# Side-chain replacements in a minibinder against integrase

The target is integrase, with the sequence: MDIIEGYIDYIKDKKKLSENTVASYFMDIKKYMEYINQKSIKLVDIVENDIISYLIKLEKDNVSIATIARMISSIKSFHDYLFLNHICANNPAKDIKKPKIKKENINILTEEEIERLLNFPKLTTPKLIRDKAIFEVLYGTGIKVSELVEMNIEDIDLDIDYIYCNSCCKNQRVIPLCDITKLYLEKYLKEARPKMAVEGEKSLFVSSLGQRFTRQGLWKVIKKYSNLANIDKNINPTMLRHSFAIHLLNEGANIAVVSKILGNVNLSSLQVYLNHIDKNVRREIKEKHPRNDVDVELQKAEAK

The starting binder is: DELLAAQAALVEARIKRLDAAFQAFRQRLIRKRGDDGGDNDEDDEAFAKVFQGYKQQRKVLKARLRRIRRALRQ

Co-folded model of the target and the binder:
Amino acid sequence: MDIIEGYIDYIKDKKKLSENTVASYFMDIKKYMEYINQKSIKLVDIVENDIISYLIKLEKDNVSIATIARMISSIKSFHDYLFLNHICANNPAKDIKKPKIKKENINILTEEEIERLLNFPKLTTPKLIRDKAIFEVLYGTGIKVSELVEMNIEDIDLDIDYIYCNSCCKNQRVIPLCDITKLYLEKYLKEARPKMAVEGEKSLFVSSLGQRFTRQGLWKVIKKYSNLANIDKNINPTMLRHSFAIHLLNEGANIAVVSKILGNVNLSSLQVYLNHIDKNVRREIKEKHPRNDVDVELQKAEAK
Amino acid sequence: DELLAAQAALVEARIKRLDAAFQAFRQRLIRKRGDDGGDNDEDDEAFAKVFQGYKQQRKVLKARLRRIRRALRQ
């Protein structure tokens, strides 16, 4: 009899888990045992470090923290079964700790962290003026780092206050500029970019050598300022965009409008945000009628 | 007329050499940074000074060339 099938029967009968959960655990344990067998390790000889090595491999393969946490739960459940049924003399998974994933829903920056990130002291150099403008555009428009890297001067129209975001075909859209974003973008274009850009460079934002950033180079700038702002979280591009989306929703923006600004992001991917702001959304429903004009203004800017 | 044309050619050659020297310097720094494609705090200030000096020299030479060309069009 297959040991994995014995385990599956055990969790069906004794734990009363749903068929979807049982199927997930089966696939998890099947993959785990394939790895163990590839290393020529006998089931009864598995030690804690063998399991940790598998988890490190999953991290290297870019498996999400949530999936790794589920995998740990499956592996611990499996070895509990093996130990309780005297198939193994020891439980090598007993002391393995799950990664802390209950903060996945706090995978955003607070408004105070955003203020620290945007709080530039005196803008005394072209580089500081550029960096202030970069952050004000990213936060004020919600565009991706990859979209900003590809943006050219011709994609901005400060006479009618919008950015045409036309990166890579999928998410072409028109985004209005608020006054603060316009202010710092104008300052950059007038005072910094002429000093920094080499002749003929079309990129909106340029590196210190006067040419278009790579994604990695622009992200390095963002990481530098997150460290200077003493942000304890490990910032990534998804976190920054999620922070913008949640803060707009908390301010009462319509979810369909936020989805359009972010480039028609799947509304189901925004569902996590709704669960965190349900109290705020309920309060703001009473005030939504005064703010429907905001949605009309955004639609007018997109129609241009 | 022959003298002015020779002076214009010398200024043009100097602009060309200035551009080539600056581009070579910038390309060396780009290669040094590799895939990073962004800022480097160690040499950014030095590059900014060189770039500013390059732009200043180029501006002066361009203005000189325009004056010579205007004189030739008489």

All structures and outcomes here are computed predictions, not laboratory measurements.

## The binder's helices and connecting loop

Our calculations indicate that R26L/D41N/F47Y/K55S disfavors complex formation, so the starting binder remains the current lead. In that lead, R26 hydrogen-bonds to target L209 and Q211, D41 pairs with target K127 and K224, F47 rests against target S208 and L209, and K55 bonds to the target backbone at P194 and K195. The variant cannot be placed reliably, so lost polar contacts are only a plausible cause.

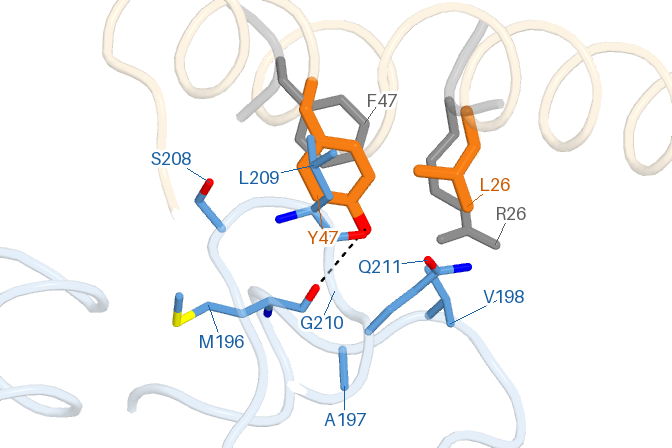
F47Y and R26L near target V198, S208, L209 and Q211, with old side chains gray, new ones orange and target residues blue. Dashes in these pictures mark polar contacts in a single prediction; the description keeps to bonds found in a majority of the models.

For the D39N/D44S/F47G/F51T design, predicted binding deteriorates. Binder D39 and D44 ordinarily form salt bridges with target R130 and K127, respectively, while F51 covers target M196 through V198. No dependable arrangement emerges, and the cost of removing charge cannot be separated from that of removing aromatic rings.

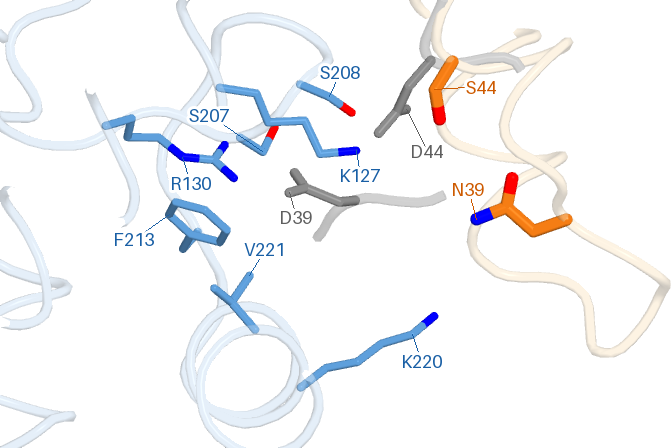
D39N and D44S, laid onto the earlier pose, near target K127, R130 and S208.

According to the structural model, D35P/D44H/F51N leaves binding about the same. Binder P35 settles against target T214, and N51 exchanges ring packing for a hydrogen bond to the target's A197 backbone. Binder H44 still touches target K127 and S208, but without the salt bridge or hydrogen bond. The binder shifts, bringing its F22 onto target V198 and costing its R33 the contacts with target S208 and L209. Gains and losses may cancel, and the replacements are not kept.

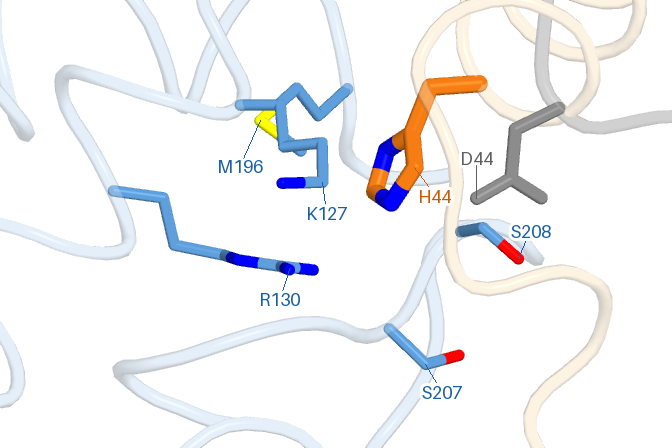
D44H beside target K127, R130 and S208.

The calculations indicate that R26M/L29M/F47Q disfavors complex formation. All three original side chains contact target L209. Methionine lacks arginine's hydrogen-bond donors and glutamine lacks phenylalanine's nonpolar face. Either could matter, but the modelled complex is too uncertain to tell.

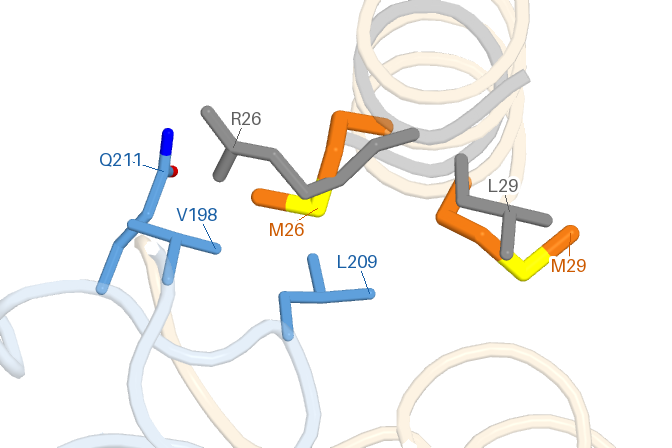
R26M and L29M near target V198, L209 and Q211.

With G38N/F51I/K55Y, binding is expected to weaken. Binder G38 only grazes the target around S208 and G217, but glycine may allow a loop shape that asparagine resists. The other replacements remove the ring over target M196 through V198 and the amine that bonds to the nearby backbone. Without a trustworthy structure, these explanations remain conjecture.

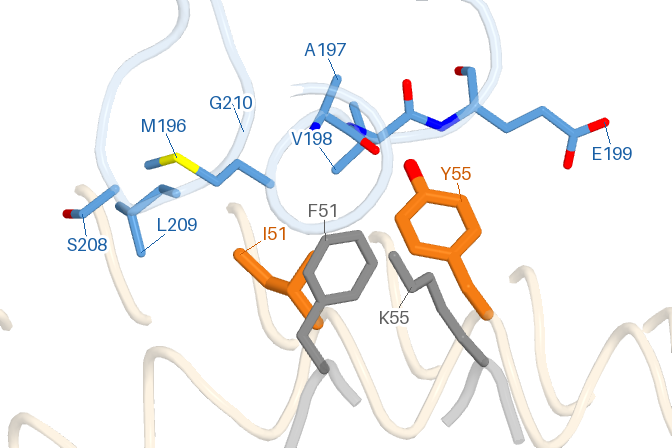
F51I and K55Y, superimposed on the earlier pose, near target M196 through E199.

In the model, D35H/D39L/K55L leaves binding essentially unaffected. Binder H35 gains hydrogen bonds to target Q211 and R212. Meanwhile, L39 gives up the salt bridge with target R130, escapes the like charge of target D131 and lies against target K220, and L55 loses the bonds to the target backbone. These changes may offset one another, and the current lead stands.

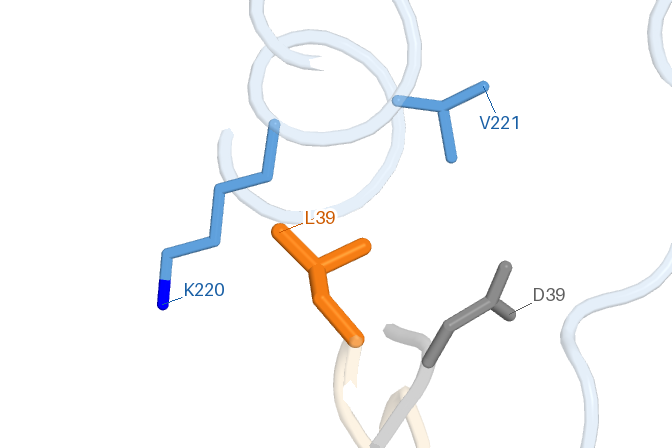
D39L near target K220 and V221, with the old binder laid onto the new pose.

Our calculations suggest that F22W/I30V/G37R/F51H disfavors complex formation. In the current lead, F22 skims target V198, I30 meets target L209, G37 shares a backbone hydrogen bond with target T214, and F51 lies over target A197. Added bulk or a distorted loop could be responsible, although the variant has no reliable placement to show it.

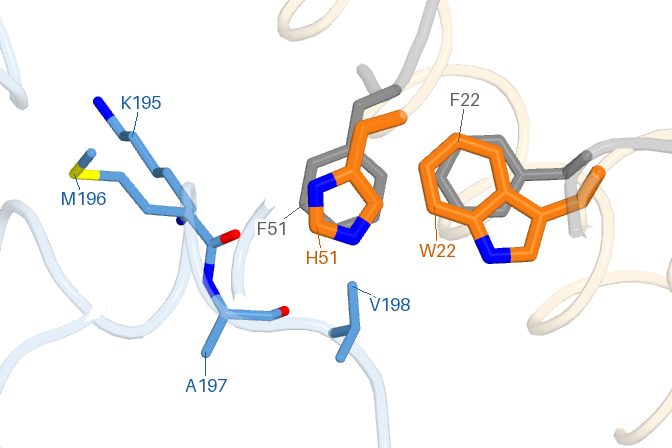
F51H and F22W near target K195 through V198.

## The target surface around P126, K127 and K195

For the A48Y design, predicted binding improves. Binder A48 makes no lasting contact, whereas tyrosine reaches target P126 and K195, and binder Q52 gains a hydrogen bond to that lysine's backbone. The aromatic ring probably suits the nonpolar surfaces of proline and the lysine stem. This replacement is made alone, so the gain belongs to it, and it enters the current lead.

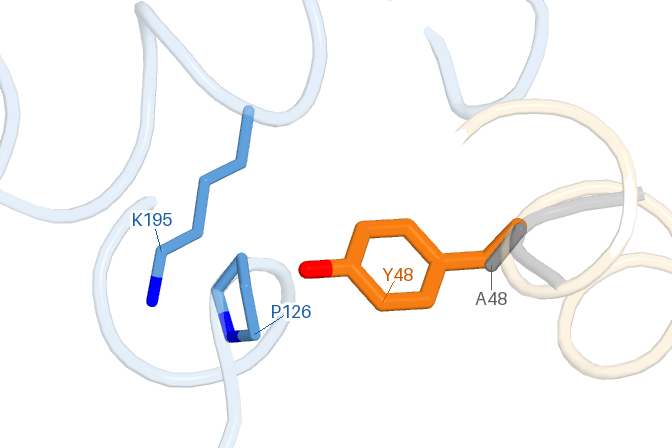
A48Y beside target P126 and K195.

According to the structural model, R26H/L29M/D35P/F51N greatly increases binding, and all four replacements are carried forward. Binder N51 trades packing for hydrogen bonds to the target backbone at K195, M196 and A197, a role suited to an amide that both donates and accepts. H26 retains the bond to the target's L209 backbone and rests against target V198 and Q211, while M29 preserves contact with target L209. P35 leans on target T214 and bonds through its backbone to target Q211. As the binder shifts, its F22 meets target V198, and its D36 backbone bonds to target S208 in place of T214 and G217.

No single replacement can take the credit. D35P and F51N brought no net gain earlier alongside D44H, so their value may depend on context, such as keeping binder D44 or having Y48.

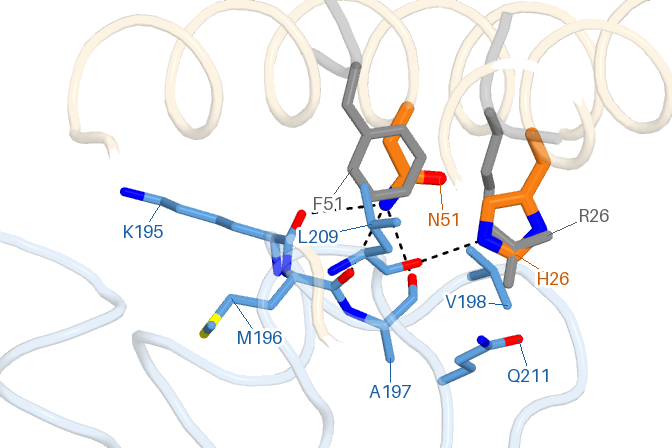
F51N and R26H near target K195 through V198, L209 and Q211.

The calculations indicate that F22G/I30T/D41E/D44S strongly disfavors complex formation. In the current lead, F22 and I30 cover target V198 and L209, D41 and D44 pair with target K127, and D44 also bonds to target S208. The variant's position is unresolved, but it plausibly loses both nonpolar packing and charge pairing.

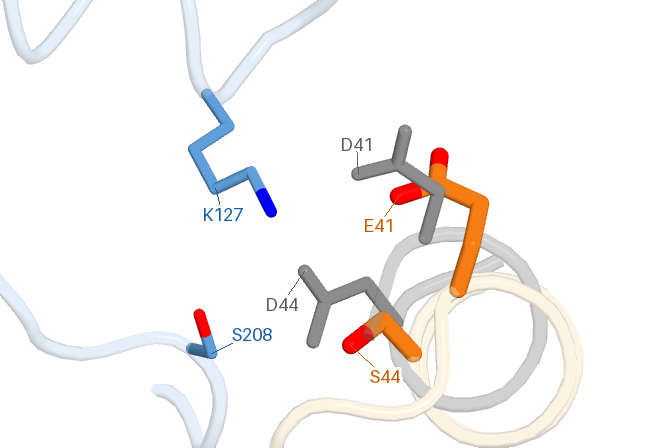
D44S and D41E, laid onto the earlier pose, near target K127 and S208.

## The binder's outer surface and the rim near target E199

For the K49R design, predicted binding persists essentially unchanged. Neither side chain steadily contacts the target and the positive charge is conserved, which fits the result. The current lead keeps lysine.

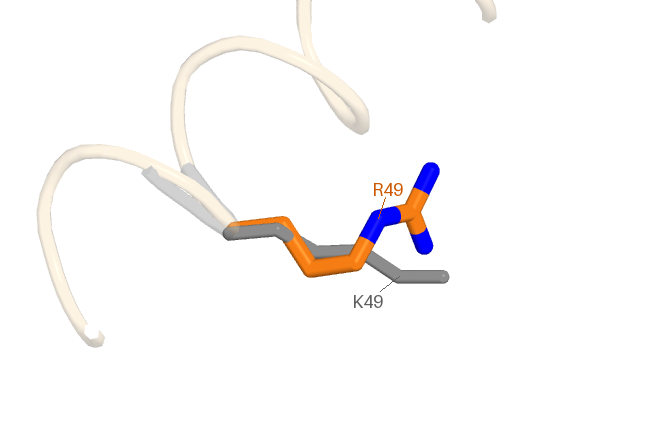
K49R, with no target residue close enough to draw.

The model has Q57R leaving binding about the same, and it is not retained. Neither residue has a stable target partner. Elsewhere, binder G38 gains a backbone hydrogen bond to target K127, while binder D39 loses its salt bridge there and binder I30 and R33 lose contact with target L209.

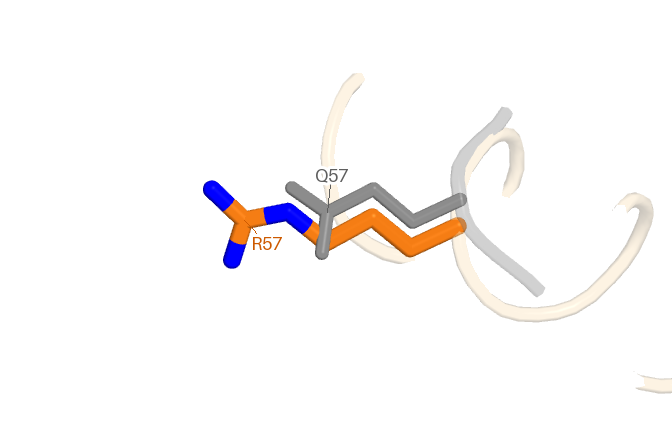
Q57R, with no target residue within drawing distance.

Our calculations indicate that A5E/Y54H/A71L is roughly neutral toward complex formation, so the current lead is unchanged. Binder positions 5 and 71 have no consistent target contact, and H54, like the tyrosine before it, only brushes target E199.

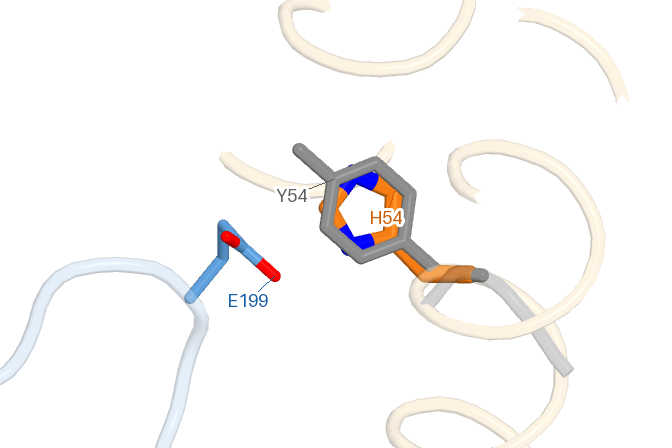
Y54H beside target E199.

For the L3E/G53A/Y54H design, predicted binding improves, and it becomes the current lead. The contacts do not explain why: binder positions 3 and 53 still lack steady partners, and position 54 remains marginal to target E199. Alanine may stabilize the helix better than glycine, but no design isolates that replacement.

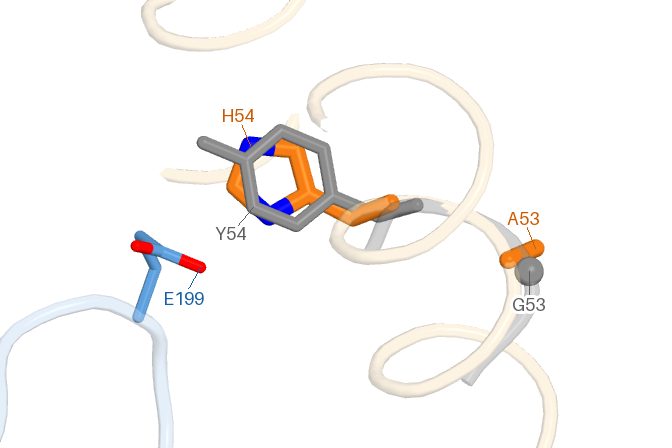
Y54H and G53A near target E199.

## What the target wants from a binder

The best design overall carries L3E/R26H/L29M/D35P/A48Y/F51N/G53A/Y54H. Its interface is modelled with confidence, and its predicted binding is far better than that of the start.

Its sequence is: DEELAAQAALVEARIKRLDAAFQAFHQRMIRKRGPDGGDNDEDDEAFYKVNQAHKQQRKVLKARLRRIRRALRQ

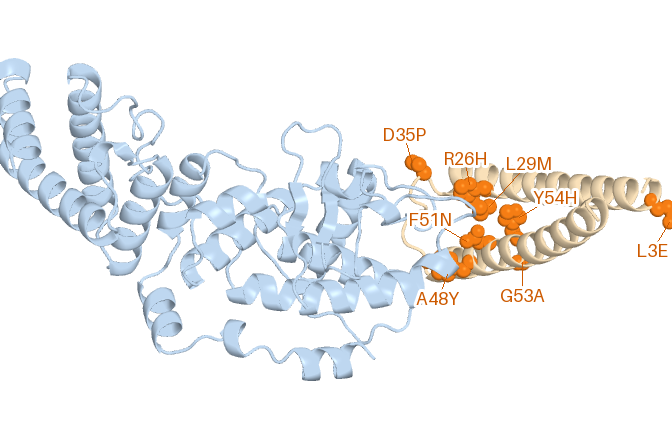
The final complex, with the target pale blue, the binder pale orange and side chains that differ from the start as orange spheres.

The predictions favor nonpolar cover for target V198 and L209, supplied by binder F22, M29, I30 and F47, with H26 adding packing and a hydrogen bond. Tyrosine at binder position 48, against target P126, is the only gain traced to a single replacement.

The target backbone from P194 to A197 is best met by polar side chains, here binder N51 and K55. Binder D39, D41 and D44 offer negative charge to target K127, binder R58 pairs with target E199, and the binder loop fits P35 and D36 against target T214.

The predictions argue against stripping several of these nonpolar or charged contacts at once. Every design that replaces binder F47, I30, D41, G37 or G38 fares worse, although always with other replacements present, so these positions call for caution without being proven essential.